The target is a bacterial DUF3253 domain-containing protein, or one domain of it: MTALKPTDAQLRDALLAKAAARRPGTTFCPSEVARDLAADWRPLMEPLRHAARELARDGRLRVTQKGGPLDAEVPWQGPIRLSLA

The starting binder is a nanobody, numbered sequentially rather than by an antibody scheme: EVQLVESGGGLVQPGGSLRLSCAASGFSISFAFMSWVRQAPGKGLEWIGRISISGTLDYNPSLKSLVTISRDNSKNTLYLQMNSLRAEDTATYYCAKDRPTIRAGVFIFRMDYWGQGTTVTVSS

The two are predicted to dock like this:
């Protein structure tokens, strides 16, 4: 019984849609997307961070922390910011 | 700025096939939701389908077996392949750039920019 869980494709599209809708040069937090997708949003944070990493590997998203870029191949700890690549 | 130009329409026999193109400029289709819509003479708009930013396809169930949407990001071009065409498929076909909004876990779309359309006539 998992009909309420977003698919990986829906998570990717939600991140990309948020990124595409923002003014160039601005960023967003994955929790904004999680809250769009579900009232009980916290369980979506790990899946969304995973989707963001895959999109960063694909060159679709840019990931930053405290204003600096993060490498998609290293562990991410703490809050991250996302934008179009 | 944003422009969409459809092409590939024309006269085709019943049972035939046709591929329509939509050349986009002013934005990258690889970062946009894109739709195909048609309007038969004297009728309202009928949504055909959408390709998501990630490439996921969503079709009007009544047309799903007859059409295929694809894109070529390197040419910034969206395609509509139509097969087994019938007289009722005679219409002007438009591509559109969608603006998604997510509310309560559901995508809601608004078609912000449209092309001029290309006319397909299915006739003997």
């Amino acid at each position: 019984m998992t009909a309420l869980k977003p698919t990986d494709a829906q998570l990717r599209d939600a991140l990309l849609a948020k990124a595409a809708a923002r003014r160039p040069g601005t960023t967003f937090c994955p929790s904004e997307v999680a809250r769009d997708l579900a009232a009980d949003w916290r369980p979506l944070m790990e899946p969304l961070r995973h989707a963001a990493r895959e999109l960063a590997r694909d060159g679709r998203l840019r990931v930053t922390q405290k204003g600096g870029p993060l490498d998609a191949e290293v562990p991410w700890q703490g809050p991250i910011r996302l934008s179009l690549a | 700025e944003v422009q969409l130009v459809e092409s590939g329409g024309g006269l085709v026999q019943p049972g035939g096939s046709l591929r329509l193109s939509c050349a986009a400029s002013g934005f990258s289709i690889s970062f946009a939701f894109m739709s195909w819509v048609r309007q038969a003479p004297g009728k309202g708009l009928e949504w055909i389908g959408r390709i998501s930013i990630s490439g996921t396809l969503d079709y009007n169930p009544s047309l799903k077996s007859l059409v295929t949407i694809s894109r070529d990001n390197s040419k910034n071009t969206l395609y509509l392949q139509m097969n087994s065409l019938r007289a009722e498929d005679t219409a002007t076909y438009y591509c559109a750039k969608d603006r998604p909004t997510i509310r309560a876990g559901v995508f809601i779309f608004r078609m912000d920019y449209w092309g001029q359309g290309t006319t397909v006539t299915v006739s003997s």

The site is largely helical. The binder's Phe33, Ser52, Ser54 and Phe107 gather around target Asp13, with binder Ile53 alongside on target Leu16 and Ala17. The binder's CDR1 loop reaches target Arg60 and Leu84, while CDR3 reaches target Ala14, Asp36 and Leu37. All structures and binding effects here are computed, not measured.

## Design 1

Q: Binder Val106, in CDR3, has no stable contact with the target. Does valine 106 to glycine improve binding?

A: Yes, an improvement is predicted, and it carries forward. Gly106 only grazes target Gln10, so contacts explain little. Glycine may let the loop settle more comfortably.

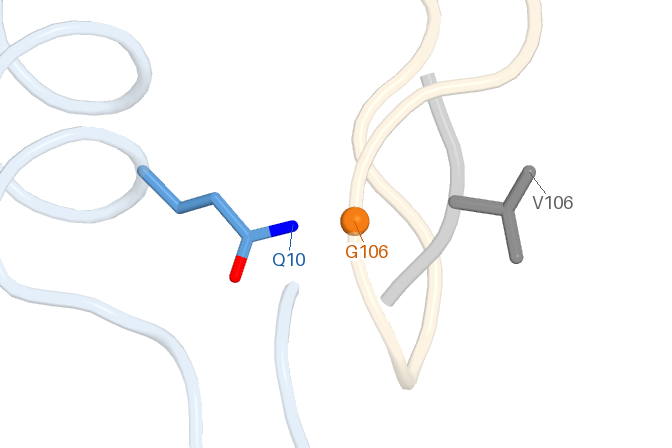
Valine 106 to glycine near target Gln10, with the old side chain gray, the new one orange and target residues blue. The close-ups each come from a single predicted structure, whose polar contacts are dashed; the description keeps to bonds found in a majority of the models.

## Design 2

Q: Binder Phe31, in CDR1, rests against target Arg60 and Leu84. Does phenylalanine 31 to asparagine make a better or a worse binder?

A: A better binder, as modelled, and with Gly106 it becomes the best design so far. Asn31 keeps the Leu84 contact and hydrogen-bonds to Arg60, whose charged tip may favor an amide partner.

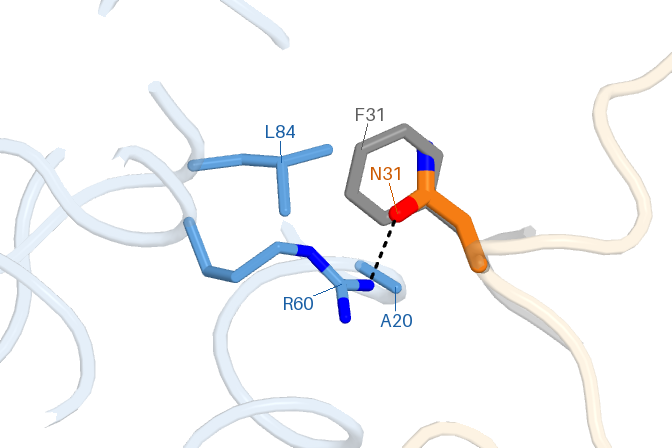
Phenylalanine 31 to asparagine beside target Arg60 and Leu84.

## Design 3

Q: Binder Ile102, in CDR3, lies against target Ala14, Asp36 and Leu37. Would isoleucine 102 to phenylalanine hurt binding?

A: No, no real effect is predicted, and Ile102 stays. The ring keeps only Leu37, while binder Phe107 gains contact with target Gln10. One hydrophobic side chain apparently stands in for another.

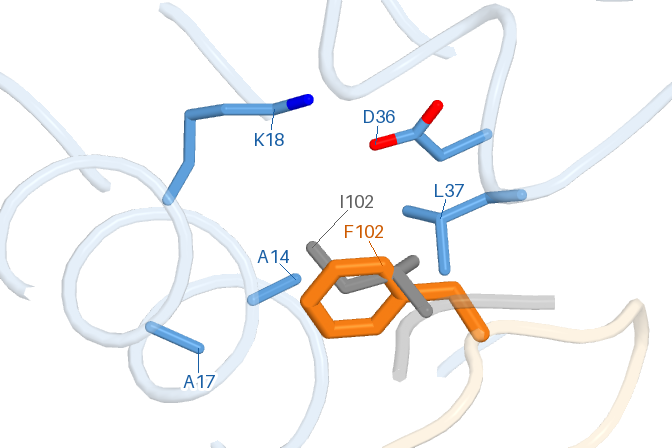
Isoleucine 102 to phenylalanine near target Ala14, Asp36 and Leu37.

## Design 4

Q: Binder Ile53, in CDR2, covers target Leu16 and Ala17 and makes a backbone hydrogen bond to target Asp13. Is isoleucine 53 to aspartate an improvement?

A: No, a large predicted regression. The variant cannot be placed reliably on the target. A likely reason is that aspartate brings a negative charge onto a nonpolar patch, next to the already negative Asp13.

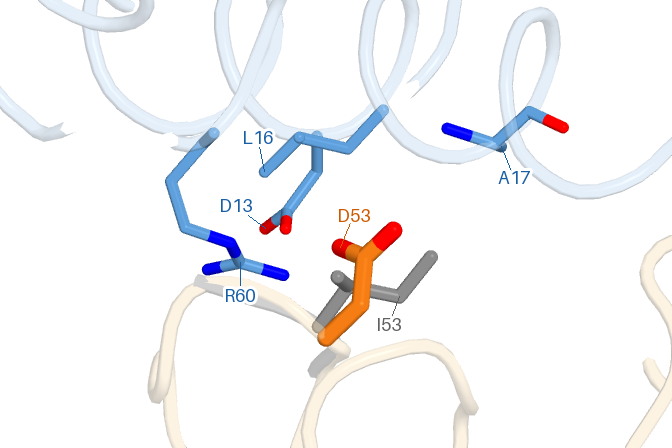
Isoleucine 53 to aspartate, overlaid on the earlier pose, near target Asp13, Leu16 and Ala17.

## Design 5

Q: Return to binder Ile102, against target Ala14, Asp36 and Leu37. Is the binder better or worse with isoleucine 102 to aspartate?

A: Far worse, by prediction, and how it would sit is uncertain. Aspartate probably sacrifices hydrophobic packing and may also repel Asp36.

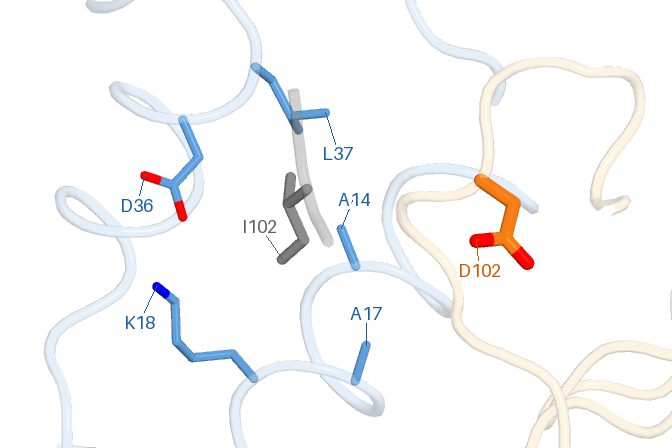
Isoleucine 102 to aspartate, overlaid on the earlier pose, near target Ala14, Asp36 and Leu37.

## Design 6

Q: Binder Asn31 hydrogen-bonds to target Arg60 and touches target Leu84. Would asparagine 31 to aspartate weaken binding?

A: Yes, it is predicted to hurt. Asp31 forms a salt bridge with Arg60 but loses Leu84. A charged group is costly to strip of water, and the bridge may not repay both that cost and the lost packing.

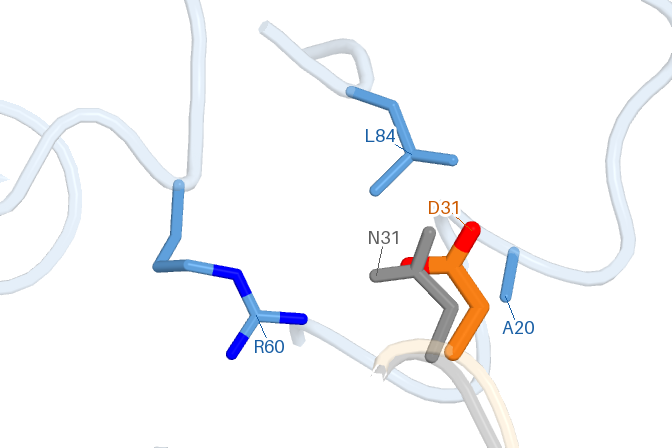
Asparagine 31 to aspartate beside target Arg60 and Leu84.

## Design 7

Q: Binder Phe107, in CDR3, lies over target Asp13 and Ala14. Does phenylalanine 107 to isoleucine improve binding?

A: No, computed binding falls sharply. Ile107 touches the same residues, but its neighbors shift: binder Phe33, Pro100 and Ile102 now meet target Ala17, while binder Ile53 loses Ala17 and its backbone bond to Asp13. The ring may keep the surrounding loops properly seated.

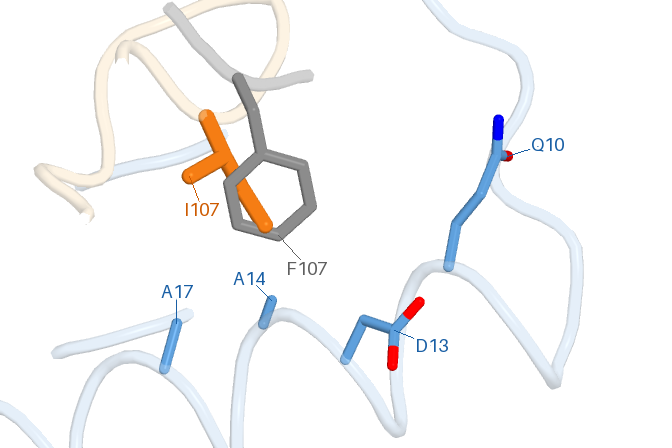
Phenylalanine 107 to isoleucine near target Asp13, Ala14 and Ala17.

## Design 8

Q: Binder Ser54, in CDR2, hydrogen-bonds to target Asp13 through both backbone and side chain. Does serine 54 to asparagine give a better or a worse binder?

A: A much worse one is predicted. Asn54 leans on target Arg12 and keeps the backbone bond, but the side-chain bond disappears. The longer amide probably cannot meet Asp13 as the short hydroxyl does.

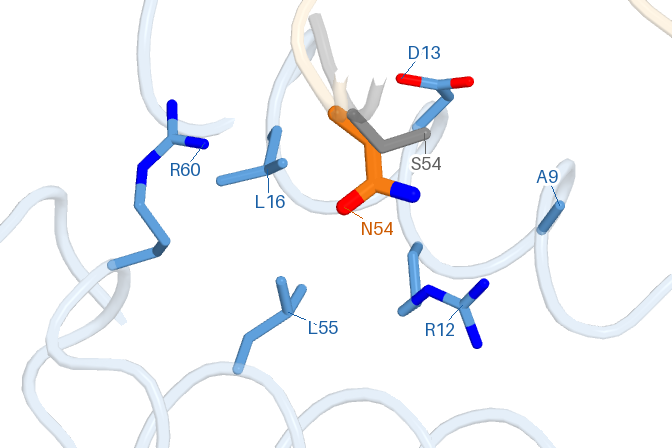
Serine 54 to asparagine beside target Arg12 and Asp13.

## Design 9

Q: Binder Ser52, also in CDR2, hydrogen-bonds to target Asp13. Would serine 52 to leucine hurt how the binder sticks?

A: Yes, it is expected to hurt badly. Leu52 presses against Asp13 without bonding to it, and binder Phe33 gains contact with target Ala17. Covering a carboxylate while removing one of its polar partners is probably expensive.

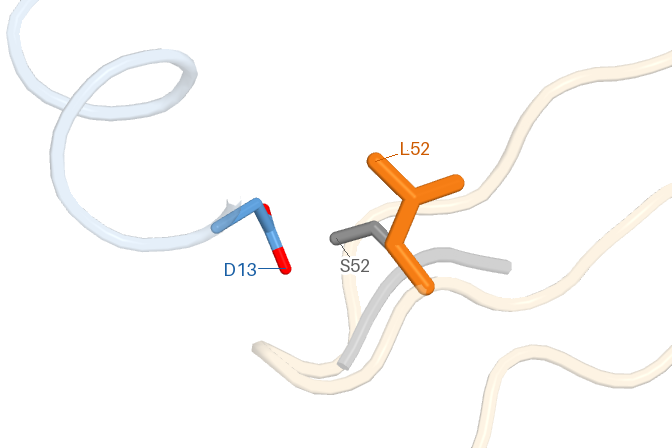
Serine 52 to leucine beside target Asp13.

## Design 10

Q: Binder Pro100, in CDR3, only brushes target Ala17. Is proline 100 to asparagine an improvement?

A: No, a large regression is predicted, with no dependable bound arrangement. So faint a contact hardly explains it. Proline restricts the backbone and may hold CDR3 in shape.

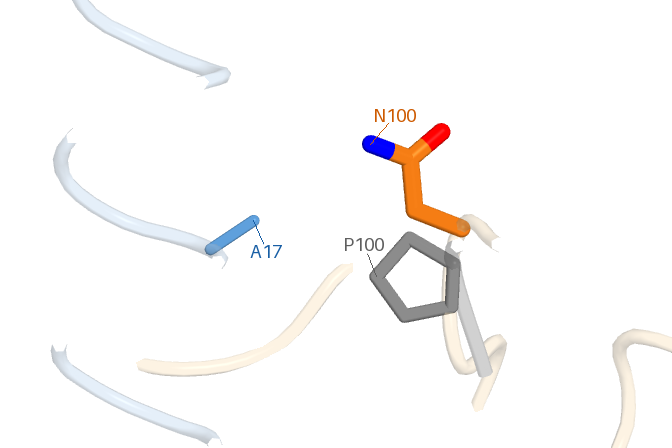
Proline 100 to asparagine near target Ala17.

## Design 11

Q: Binder Asn31 engages target Arg60 and Leu84. In CDR3, Arg99 has no lasting target contact, and Arg103 skims target Asp36 and Leu37. Do asparagine 31 to phenylalanine, arginine 99 to phenylalanine and arginine 103 to isoleucine together make a better or a worse binder?

A: A far worse binder, by prediction, with no trustworthy placement. Restoring Phe31 undoes an earlier gain, but the loss cannot be divided among the three substitutions.

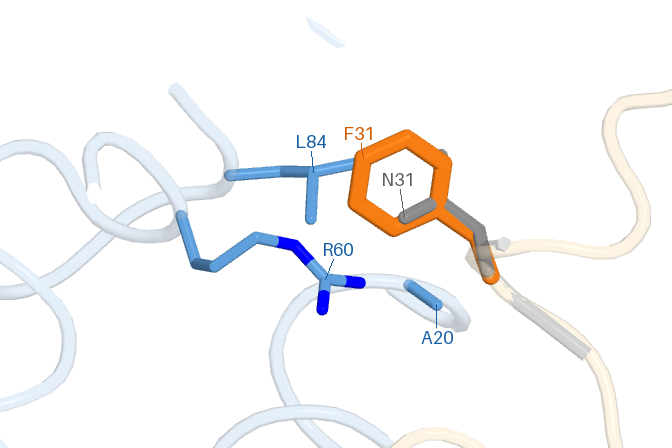
Asparagine 31 to phenylalanine, overlaid on the earlier pose, beside target Arg60 and Leu84.

## Design 12

Q: Binder Ser54 holds target Asp13 by its backbone and hydroxyl. Would serine 54 to threonine hurt binding?

A: No, predicted binding is about the same, and Ser54 stays. Thr54 preserves both bonds and adds packing against target Arg12 and Asp13. Set beside the asparagine result, this suggests that the hydroxyl is what matters.

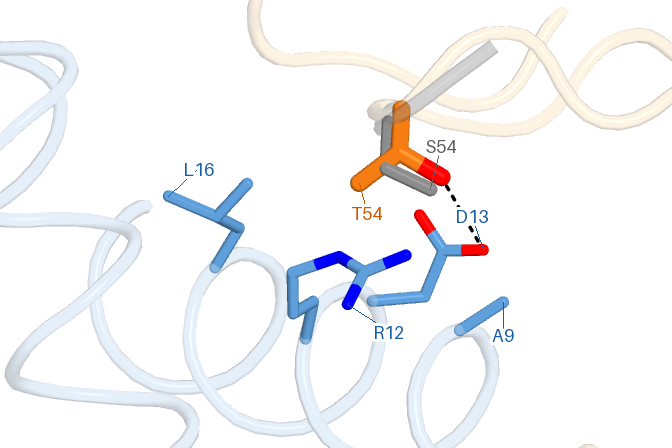
Serine 54 to threonine beside target Arg12 and Asp13.

## Design 13

Q: Consider binder Phe107 again, over target Asp13 and Ala14. Does phenylalanine 107 to valine improve binding?

A: No, the modelled regression is large. Valine keeps those contacts, and binder Phe33, Pro100 and Ile102 again meet target Ala17. Hydrogen bonds vanish from binder Asn31 to target Arg60, and from binder Ser52 and the Ile53 backbone to Asp13. Both smaller side chains seem to disturb the fit well beyond their own position.

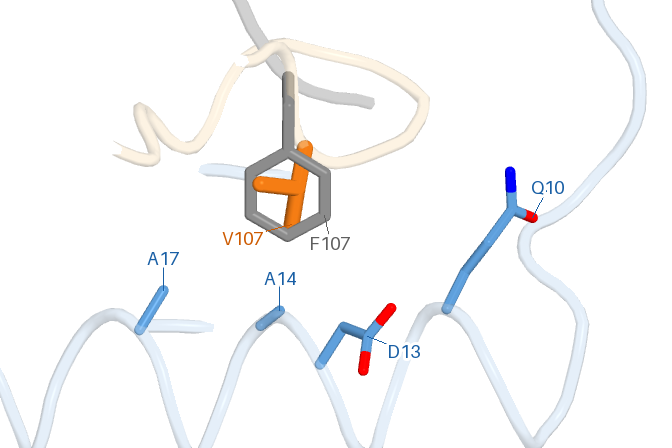
Phenylalanine 107 to valine near target Asp13, Ala14 and Ala17.

## Design 14

Q: Binder Pro100 scarcely reaches target Ala17. Is the binder better or worse with proline 100 to phenylalanine?

A: Much worse, as computed. Phe100 spreads over target Asp13, Ala14, Ala17 and Leu37, while binder Ile102 loses Ala14. More contact need not mean a better fit, and both replacements are consistent with proline shaping the loop.

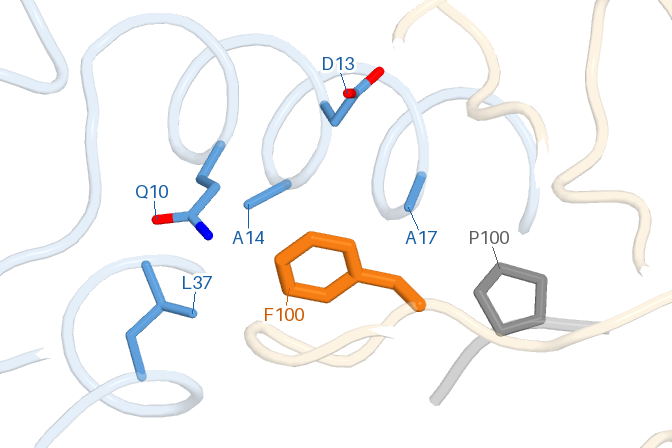
Proline 100 to phenylalanine near target Asp13, Ala14, Ala17 and Leu37.

## Design 15

Q: Binder Ile102 still sits on target Ala14, Asp36 and Leu37. Would isoleucine 102 to asparagine weaken binding?

A: Yes, it is predicted to hurt greatly. Asn102 retains only Asp36, leaving the nonpolar partners behind. Since asparagine is neutral, lost hydrophobic packing may explain much of the aspartate result too.

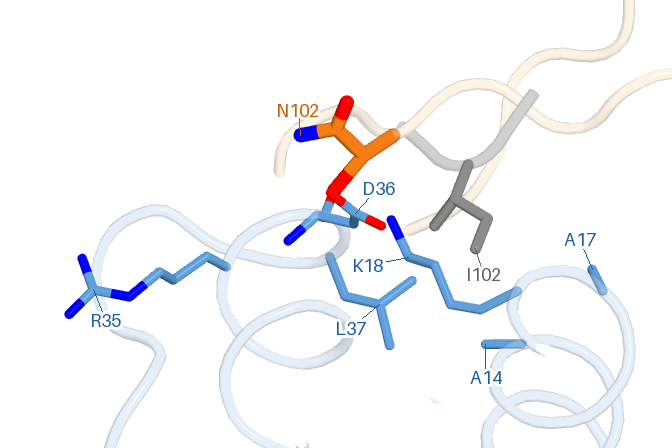
Isoleucine 102 to asparagine near target Ala14, Asp36 and Leu37.

## Design 16

Q: In the binder's CDR3, Ala104 lightly touches target Asp36 and Leu37, while Gly106 and Arg110 make no sustained contact. Do alanine 104 to leucine, glycine 106 to arginine and arginine 110 to glycine together improve binding?

A: No, they bring a large predicted regression. None of the new residues steadily meets the target, so contacts leave this unexplained. The loop's shape may change, but no single substitution can be blamed.

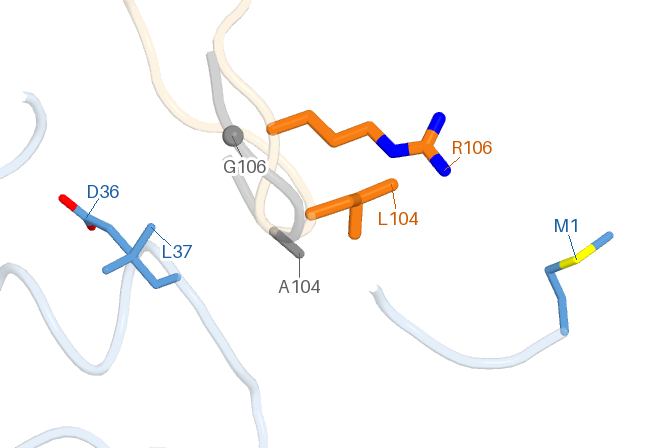
Alanine 104 to leucine and glycine 106 to arginine, with target Met1, Asp36 and Leu37.

## Design 17

Q: Binder Phe33, in CDR1, rests on target Asp13; binder Thr56, in CDR2, grazes target Ala9 and Asp13; and binder Ile102 meets target Ala14, Asp36 and Leu37. Do phenylalanine 33 to asparagine, threonine 56 to serine and isoleucine 102 to tryptophan make a better or a worse binder?

A: A far worse one is predicted, and its position on the target is unresolved. Losing the ring beside Asp13 is a plausible cause, though that substitution is not tested alone.

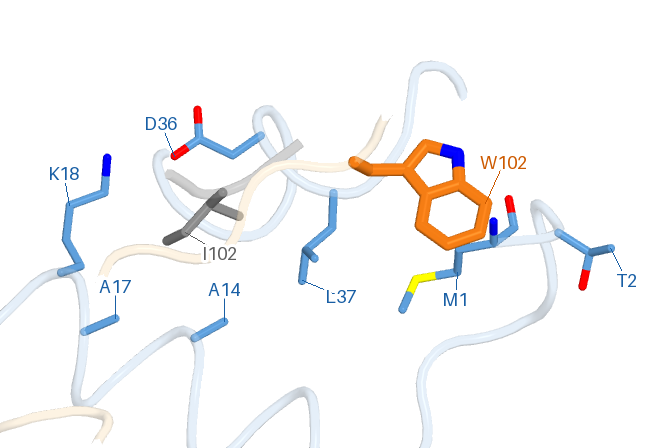
Isoleucine 102 to tryptophan, overlaid on the earlier pose, near target Ala14, Asp36 and Leu37.

## Design 18

Q: Binder Ile53 covers target Leu16 and Ala17, its backbone bonded to target Asp13. Binder Ile102 meets target Ala14, Asp36 and Leu37, and binder Gly106 has no regular partner. Would isoleucine 53 to methionine, isoleucine 102 to tryptophan and glycine 106 to methionine together hurt binding?

A: No, they are actually predicted to help, and all three are kept. Met53 retains the old contacts, extends to target Ala20 and adds a backbone hydrogen bond to target Arg60, although binder Asn31 loses its own bond there. Trp102 lies against target Pro6, Gln10 and Leu37 and hydrogen-bonds to the Leu37 backbone. Met106 makes no stable contact.

The longer reach at 53 and 102 may supply the gain, but neither is isolated. Tryptophan also appears in design 17, so its accompanying substitutions evidently matter.

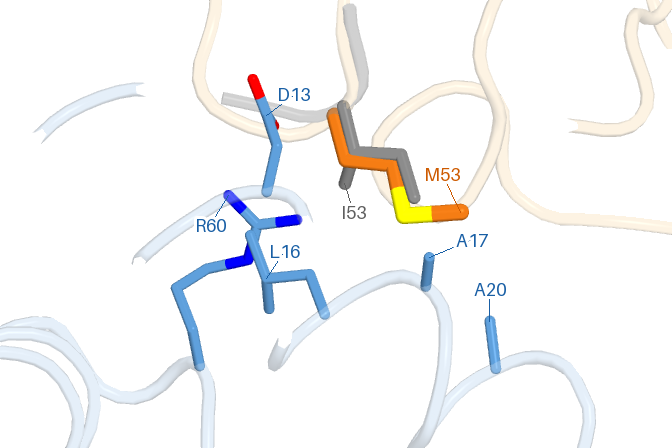
Isoleucine 53 to methionine near target Asp13, Leu16, Ala17, Ala20 and Arg60.

## What the target wants

Design 18 is the best overall, with predicted binding far better than the start. It differs from the start by phenylalanine 31 to asparagine, isoleucine 53 to methionine, isoleucine 102 to tryptophan and valine 106 to methionine. Its interface is modelled with confidence, although binder framework Arg71 remains near the like charge of target Arg60.

Its sequence is: EVQLVESGGGLVQPGGSLRLSCAASGFSISNAFMSWVRQAPGKGLEWIGRISMSGTLDYNPSLKSLVTISRDNSKNTLYLQMNSLRAEDTATYYCAKDRPTWRAGMFIFRMDYWGQGTTVTVSS

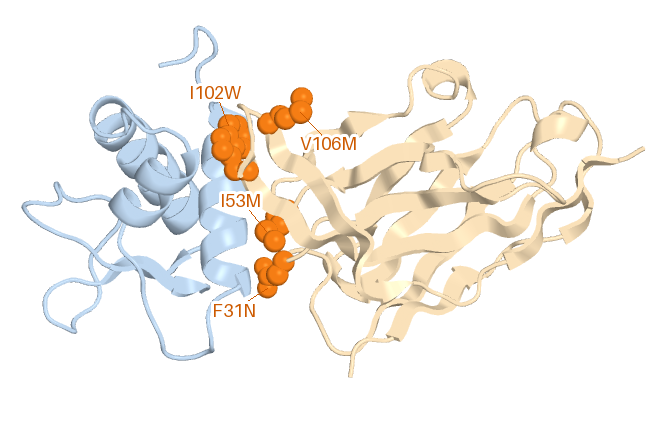
The final complex, with the target pale blue, the binder pale orange and side chains that differ from the start as orange spheres.

The predictions favor a binder built around target Asp13, with small hydroxyl side chains to bond to it: serine at binder position 52, and serine or threonine at 54. Binder Phe107 and Phe33 lie against the same aspartate, though only Phe107 has support from single substitutions.

Around this center they favor hydrophobic side chains. Binder position 53 takes isoleucine or methionine against target Leu16 and Ala17. Binder position 102 takes isoleucine, phenylalanine or, in the final combination, tryptophan against target Leu37. Asparagine is preferred at binder position 31, beside target Leu84, and proline at 100, probably for loop shape.

In the binder, the predictions disfavor aspartate at 53, aspartate or asparagine at 102, losing the hydroxyl at 52 or 54, shrinking Phe107 and replacing Pro100. Neither a salt bridge from position 31 nor broader contact from position 100 is enough to improve predicted binding.